# A minibinder against a TNase-like domain from Rhodospirillales

Target sequence: MIDGDTIEIHGTRIRLFGIDAPEGRQLCKDASGKDYRCGQKAAFALADHIGAGTVSCDARDIDRYGRTVAVCHLGAEDLNAWMVAQGWAVAYRHYSKDYVQQEDTAKSAKLGVWAGSFEWPWDWRHNN

Starting binder, 64 residues: QSKRFRYTVIVYPRSDPGGLPLILTLTRRRMSKKARRILKHLERIAREQNASDDYIVETIYEED

This is the structural model for those sequences.
Amino acid sequence: MIDGDTIEIHGTRIRLFGIDAPEGRQLCKDASGKDYRCGQKAAFALADHIGAGTVSCDARDIDRYGRTVAVCHLGAEDLNAWMVAQGWAVAYRHYSKDYVQQEDTAKSAKLGVWAGSFEWPWDWRHNN
Amino acid sequence: QSKRFRYTVIVYPRSDPGGLPLILTLTRRRMSKKARRILKHLERIAREQNASDDYIVETIYEED
Repeated sequence: MIDGDTIEIHGTRIRLFGIDAPEGRQLCKDASGKDYRCGQKAAFALADHIGAGTVSCDARDIDRYGRTVAVCHLGAEDLNAWMVAQGWAVAYRHYSKDYVQQEDTAKSAKLGVWAGSFEWPWDWRHNN
Repeated sequence: QSKRFRYTVIVYPRSDPGGLPLILTLTRRRMSKKARRILKHLERIAREQNASDDYIVETIYEED
């Protein structure tokens, strides 16, 4: 498992389009101000949600690392949207505005990383 | 614009006969330079996985 915006199924790595999850080494603050491994927690939440289900991915791009960048579904459910709606990823507005509403909802409901405070994943990557 | 194409790669695990496949699809209205890049990338994934002892691969090409 790499992080909450990259999955590997049957030897194939797929980057989830239009979202950005905390990095695997990234720490966030929970509601009480304590550190937790939010990148790892995001990855586990996605894996638990997928379970043993069939994942279907619609390819949108290839990134500079050679990964397929896609919108993935579990049945009828958009997994990219689910990650943002649960507060385990943020909308990556530079690439798409598709998930802004899910982000607003997760923020208002204080879900996932919105329950406390966190550095934006792209800023964290820049600073680390 | 009047025509869509779809390329689908389906990957099945040999080691898990009860397991479910990964389905990877490209759907576009025209074969732009970017679409051709993605198509070639998916074809490469299909070839690599089909050469593997671990997976069975099915590919499907469709035009409307």

The site on this TNase-like domain-containing protein had three parts: a hairpin from I9 to I14 with H10 and G11 at its turn, an exposed strand edge from V55 to A59, and a flank including D61, I62 and T68. The binder's second strand paired with that edge, its helix lay over the flank, and its first and third strands met the turn. All structures and binding effects here are model predictions, not experimental findings. Each design was compared with its parent, the best design up to that point.

## The paired strand and its neighbors

The first design combined T25M, I38F and H41S. Binder T25 had paired through its backbone with target C57 and A59, I38 had rested on target R60, D61 and I62, and H41 had touched target I62 while hydrogen bonding to G66 and T68. It was predicted to bind far worse. No reliable pose emerged, so the cause is uncertain: phenylalanine may have crowded the flank, and serine was probably too short to replace histidine.

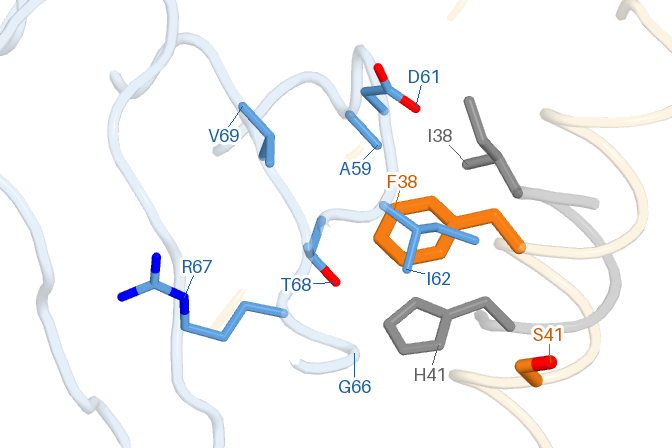
I38F and H41S laid onto the parent's pose near target D61, I62, G66 and T68, with old side chains gray, new ones orange and target residues blue. Throughout, dashed lines are the polar contacts of just the one model drawn; the text goes by what most predictions agree on, which may be fewer bonds.

P13Y and R28Y came next. Binder P13 had leaned on target H10, and R28 had grazed target A59 and R60. Predicted affinity fell. Y13 still met H10 and Y28 found no stable partner, while binder I23 lost its backbone bond to target V55. The pairing may have loosened, although neither mutation clearly explains why.

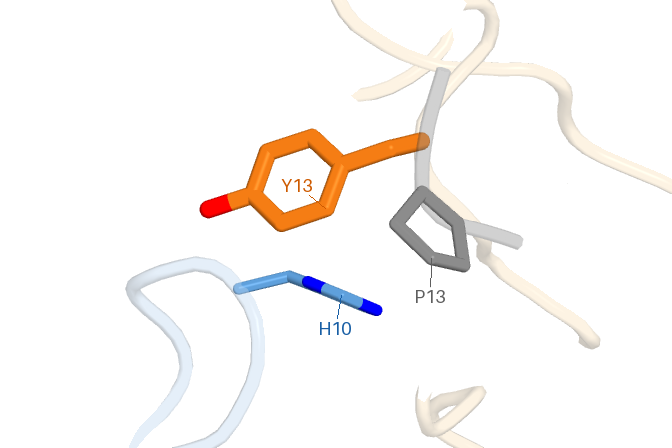
P13Y beside target H10.

L22Y, H41T and Y55S touched all three parts of the site. Binder L22 had nestled among target I9, T12, I14 and V55, H41 had bonded to the flank, and Y55 had covered target H10 and G11, bonding to the G11 backbone. The modelled interface deteriorated. Y22 gained a hydrogen bond to target T12 but left I14 and V55, and both shorter side chains lost their predecessors' hydrogen bonds. Any of these losses could have contributed.

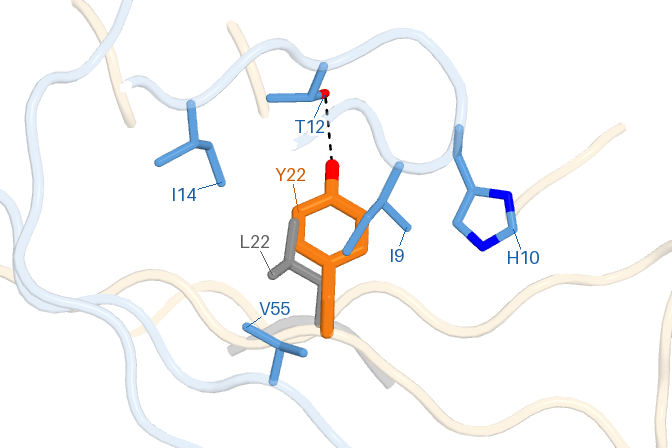
L22Y among target I9, H10, T12, I14 and V55.

## The helix and the hairpin turn

K34R and Y55W enlarged two binder residues: the lysine that formed a salt bridge with target D61, and the tyrosine over target H10 and G11. The pair was computed to be unfavorable. Arginine kept the bridge with less packing. Tryptophan still covered the turn but made no bond to G11, suggesting that the tyrosine hydroxyl offered something bulk could not.

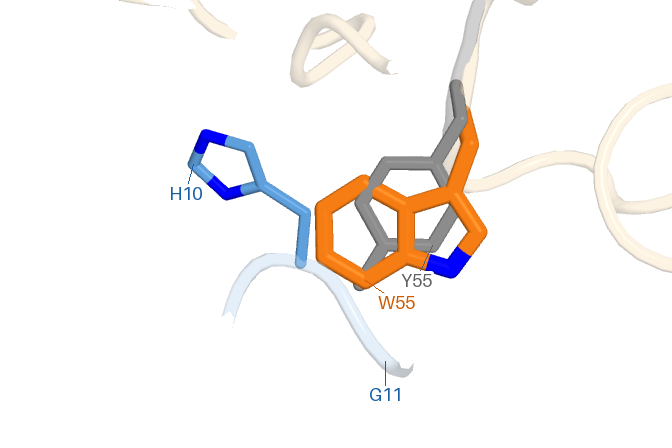
Y55W against target H10 and G11.

Another design carried I23Y, K34M and I45L. Binder I23 had lain over target T54 and S56 while pairing with V55 and C57, K34 had bridged to target D61, and I45 had touched target T12. Predicted affinity was about the same. Y23 and L45 kept those contacts, and the backbone pairing survived the larger ring. Methionine gave up the salt bridge, which therefore seemed dispensable in this combination, perhaps because exposed charge pairs compete with water.

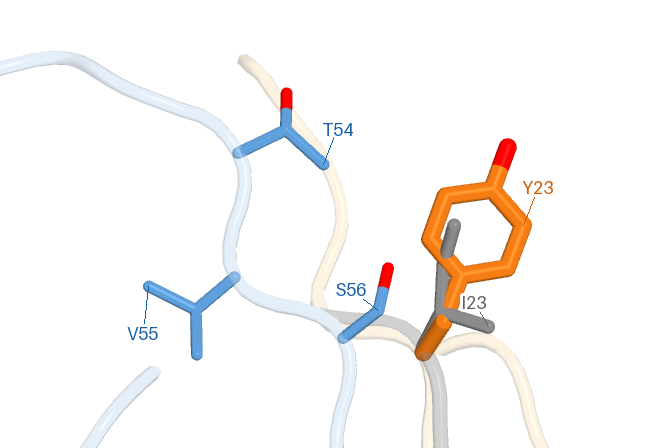
I23Y alongside target T54, V55 and S56.

R44L and I45L altered adjacent helix positions, where the binder had skimmed target G66 and rested on target T12, respectively. The modelled interface was essentially unchanged. L44 made no lasting contact and L45 stayed on T12, as might be expected from one peripheral change and one conservative one.

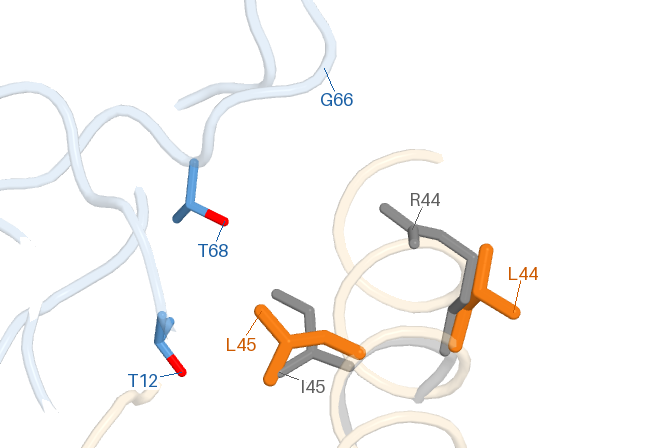
R44L and I45L near target T12, G66 and T68.

L24F and I38F put rings where binder L24 had touched target C57 and I38 had met target R60, D61 and I62. Predicted affinity fell sharply, and the binder could not be placed with confidence. Both designs containing F38 had now behaved this way. Crowding between the binder and the flank is plausible, but F38 was never tested alone.

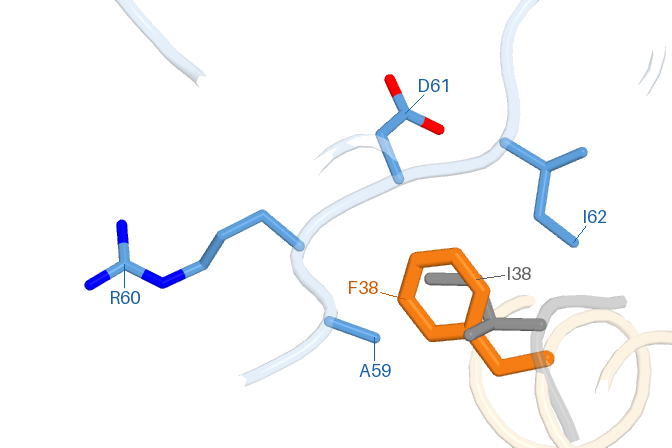
I38F beside target A59, R60, D61 and I62.

## The loop and the hydrophobic patch

V11I and L20V each shifted a side chain by one carbon. Binder V11 had touched target H10, while L20 had bonded to H10 through its backbone and lain against target A52 and G53. This design was predicted to bind better and became the parent. V20 kept the bond and moved onto target T54, whereas I11 only brushed target H10 and T12. A more compact residue may have seated the loop better, though the contacts do not clearly explain the gain.

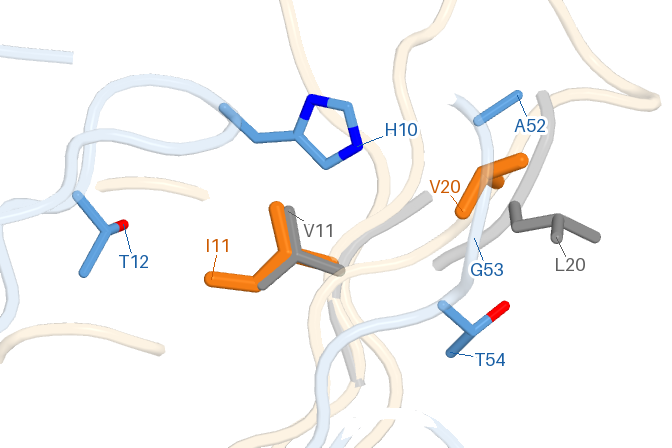
V11I and L20V near target H10, T12, A52, G53 and T54.

On that background, V20L restored the leucine, alongside I38V and I45V. Binder V20 had touched target T54, I38 had spanned target R60 to I62, and I45 had lightly met target T12 and T68. The combination was computed to be unfavorable. L20 returned to target A52 and G53, V38 lost R60, and V45 only grazed T12. Either the reversal in the loop or thinner helix packing could account for it.

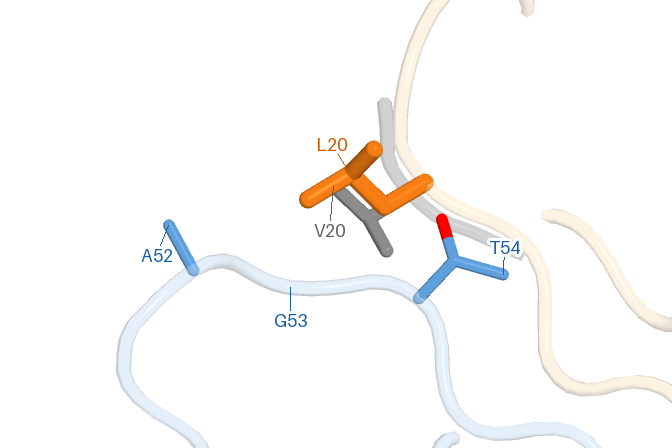
V20L beside target A52, G53 and T54.

I11A and L22Y removed the binder isoleucine near target H10 and T12 and replaced the leucine set among target I9, T12, I14 and V55. The modelled interface deteriorated badly. A11 no longer held any contact, and Y22 again bonded to T12 while abandoning I14 and V55. Binder Y55 also lost its bond to target G11. A polar bond seemed a poor exchange for filling the hydrophobic patch, although the alanine may share responsibility.

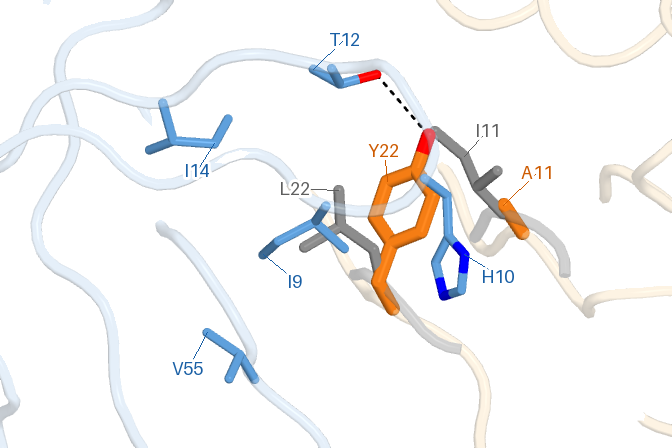
I11A and L22Y near target I9, H10, T12, I14 and V55.

P21Y and I45N replaced the binder proline resting on target T54 and the isoleucine skimming target T12 and T68. The design was predicted to bind about as well as the parent. Y21 reached target I9 and H10 and paired with the V55 backbone, but binder V20 switched its bond from target H10 to T54. N45 only brushed target G66. The loop appeared to trade one set of contacts for another.

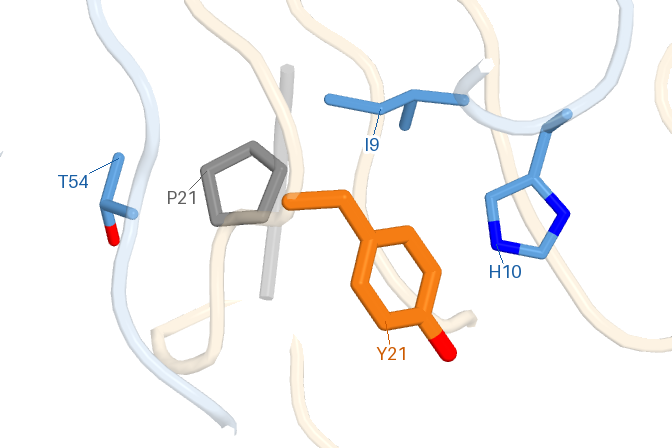
P21Y near target I9, H10 and T54.

L22I came with R37Y. Binder L22 had occupied the hydrophobic patch, and R37 had formed a salt bridge with target D61. Predicted affinity held steady. I22 retained target I9, I14 and V55, exchanging T12 for H10, and Y37 settled on target I62 without the bridge. An aliphatic side chain of leucine's size apparently still suited the patch.

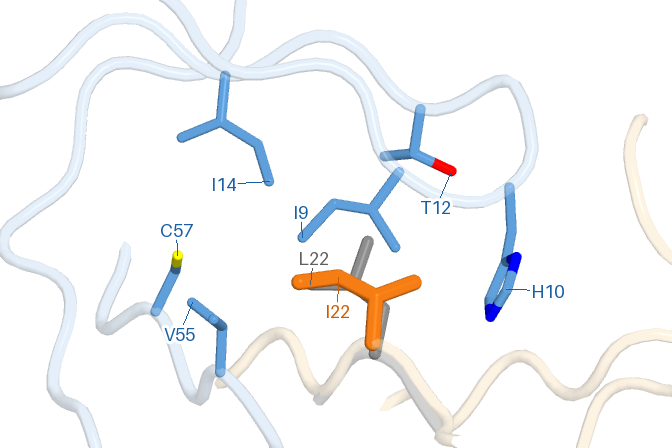
L22I among target I9, H10, T12, I14, V55 and C57.

P13D, V20P and T27K followed. Binder P13 had leaned on target H10, V20 had bonded to H10 and touched target T54, and T27 had grazed target D58. Predicted affinity rose, and all three mutations passed into the new parent. P20 kept the backbone bond and covered target A52, G53 and T54 together, and binder I11 sat more firmly on H10. D13 made only slight contact and K27 nothing steady. Proline may have fixed the loop in a complementary shape, but its contribution was not isolated.

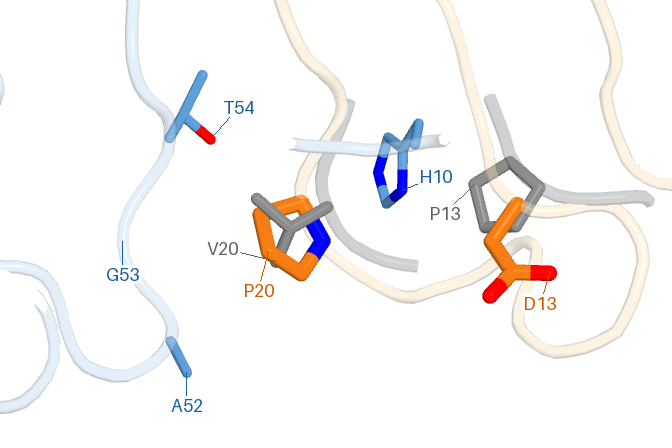
P13D and V20P near target H10, A52, G53 and T54.

I11Y and L22V enlarged the binder residue against target H10 and shortened the one among target I9, T12, I14 and V55. The result was computed to be strongly unfavorable. Y11 merely grazed I9, and V22 kept only I9 from the patch. Binder P20 lost its bond to H10, and H41 lost target T68. Valine was probably too short to fill the patch, and the tyrosine may also have disturbed the fit at the turn.

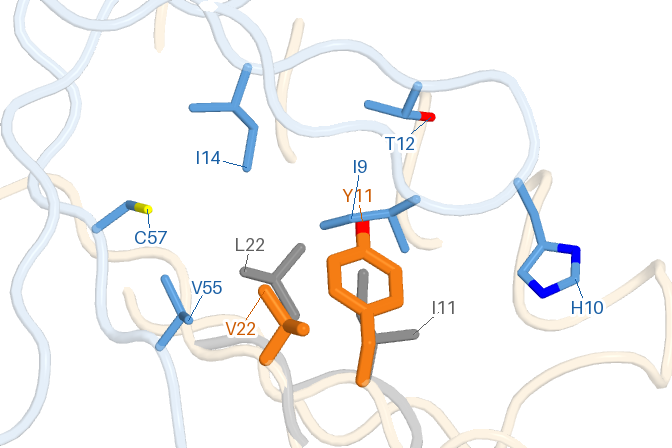
I11Y and L22V around target I9, H10, T12, I14, V55 and C57.

## Around the rim and along the flank

L24I and R28E changed the binder's second strand, where L24 now touched target I14 and R28 lightly met target A59 and R60. The modelled interface neither improved nor deteriorated appreciably. I24 stayed on I14, though binder L22 lost that contact, and E28 had no stable partner. Reversing the charge probably mattered little because position 28 was so weakly engaged.

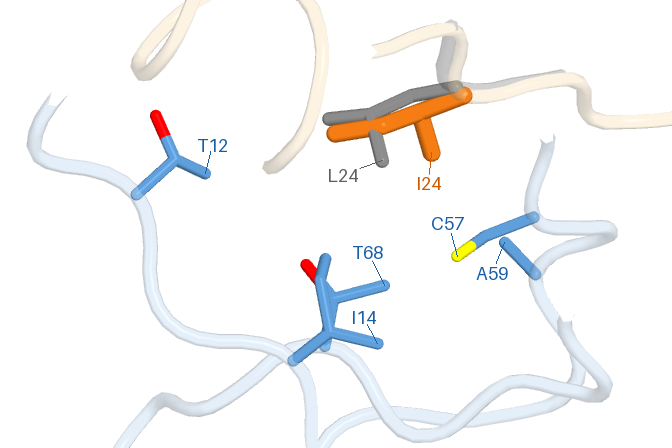
L24I near target T12, I14, C57, A59 and T68.

Y12S and D13L replaced two binder residues at the fringe of target H10. Predicted affinity hardly moved. Both replacements remained in glancing contact despite their very different chemistry, suggesting that the target made little use of these side chains.

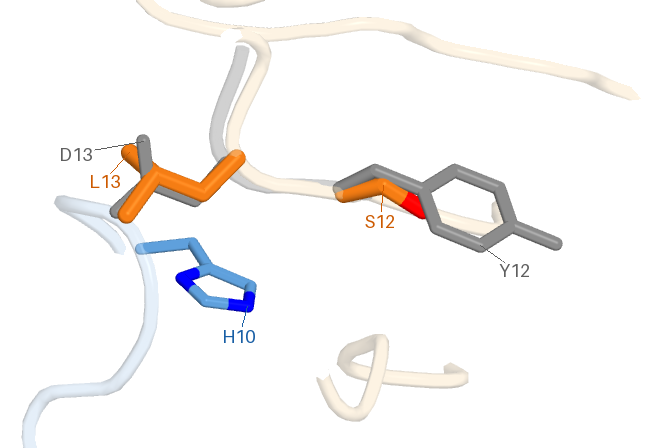
Y12S and D13L beside target H10.

S15K, T25I and D54K were then combined. Binder S15 and D54 had no persistent target contact, while T25 paired with target C57 and A59. The design was computed to be roughly neutral. Neither lysine engaged the target, and I25 preserved the pairing, presumably because those bonds use the backbone and isoleucine, like threonine, suits a strand.

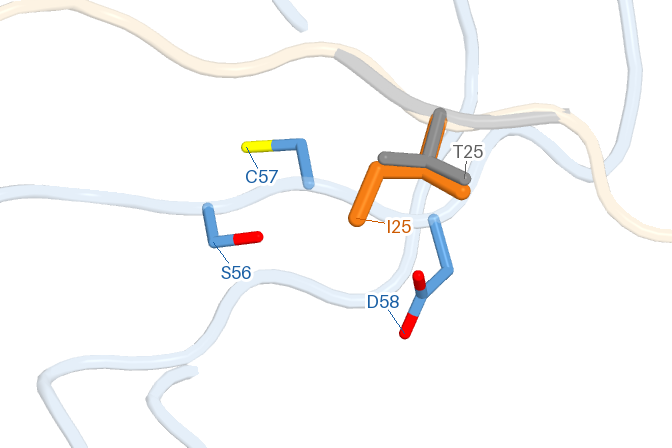
T25I alongside target S56, C57 and D58.

Y12P, K34P and Y55R altered a binder tyrosine skimming target H10, the lysine bridging to target D61, and the tyrosine covering target H10 and G11. This design was predicted to bind much worse. P12 still brushed H10, but P34 and R55 made no steady contacts, and binder Q49 lost its bond to the H10 backbone. Since methionine had been tolerated at 34, backbone strain from proline and loss of the ring at 55 seemed likelier causes than the missing salt bridge.

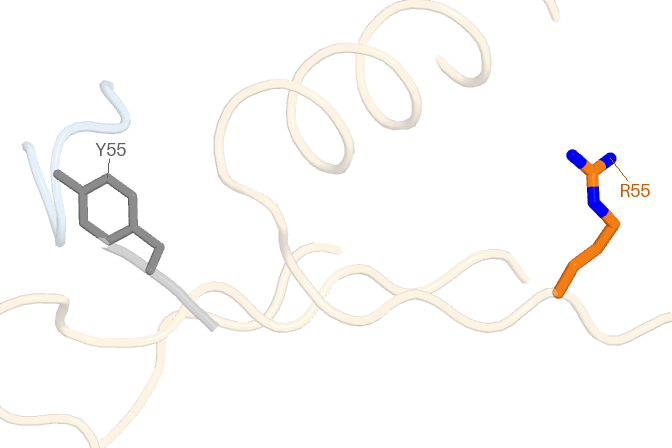
Y55R with the parent binder laid onto the new pose and no target residue close enough to draw.

R28Y, K34R and L42W were combined in another design. Binder R28 had grazed target A59 and R60, K34 had bridged to target D61, and L42 had lightly touched target A59 and T68. The modelled interface deteriorated. Y28 had no lasting contact, and R34 kept the bridge. W42 lay against A59 and bonded to T68, but binder H41 lost T68 and Q49 lost its bond to target G11. Tryptophan may have displaced the helix, although the other two mutations had each appeared in an unfavorable design before.

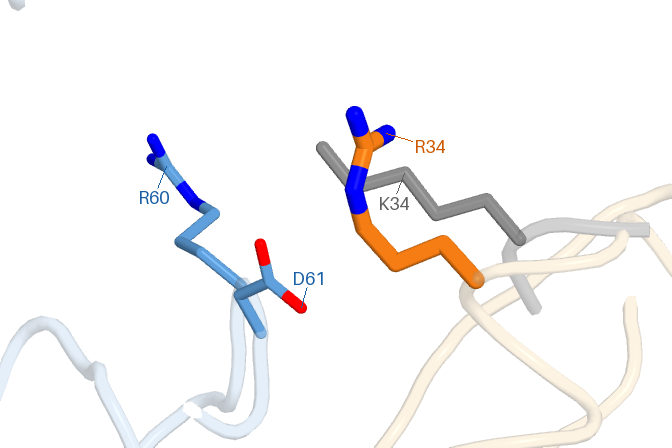
K34R beside target R60 and D61.

## What the target wants

The best design carried V11I, P13D, L20P and T27K. It was predicted to bind far better than the start, with a confidently modelled interface.

Final binder: QSKRFRYTVIIYDRSDPGGPPLILTLKRRRMSKKARRILKHLERIAREQNASDDYIVETIYEED

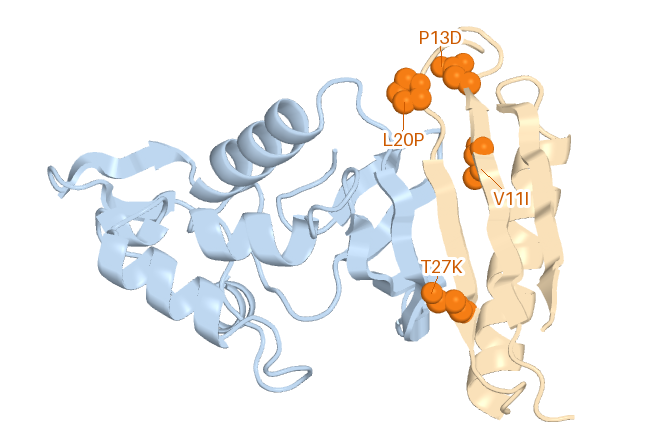
The final complex, with the target pale blue, the binder pale orange and side chains that differ from the start as orange spheres.

The predictions favor a binder strand that pairs with target V55, C57 and A59 through the backbone at positions 23 and 25, where the side chains have some freedom. Beside it they favor leucine or isoleucine at binder position 22, filling the patch of target I9, I14 and V55, and a similar residue at 24. At the hairpin they favor binder I11 against target H10, a compact residue such as proline at 20, and Y55 bonding to target G11, with Q49 retained nearby. On the flank they favor binder I38 and H41 against target I62, with the histidine reaching T68. Salt bridges to target D61 appeared individually replaceable.

Most mutations were tested in groups, so the cautions are inferences. The predictions argue against tyrosine or valine at binder position 22, much smaller or larger residues at 11, bulky rings at 24, 38 or 42, short residues at 41, proline at 34, and replacing Y55. New hydrogen bonds did not appear to compensate when established packing was lost.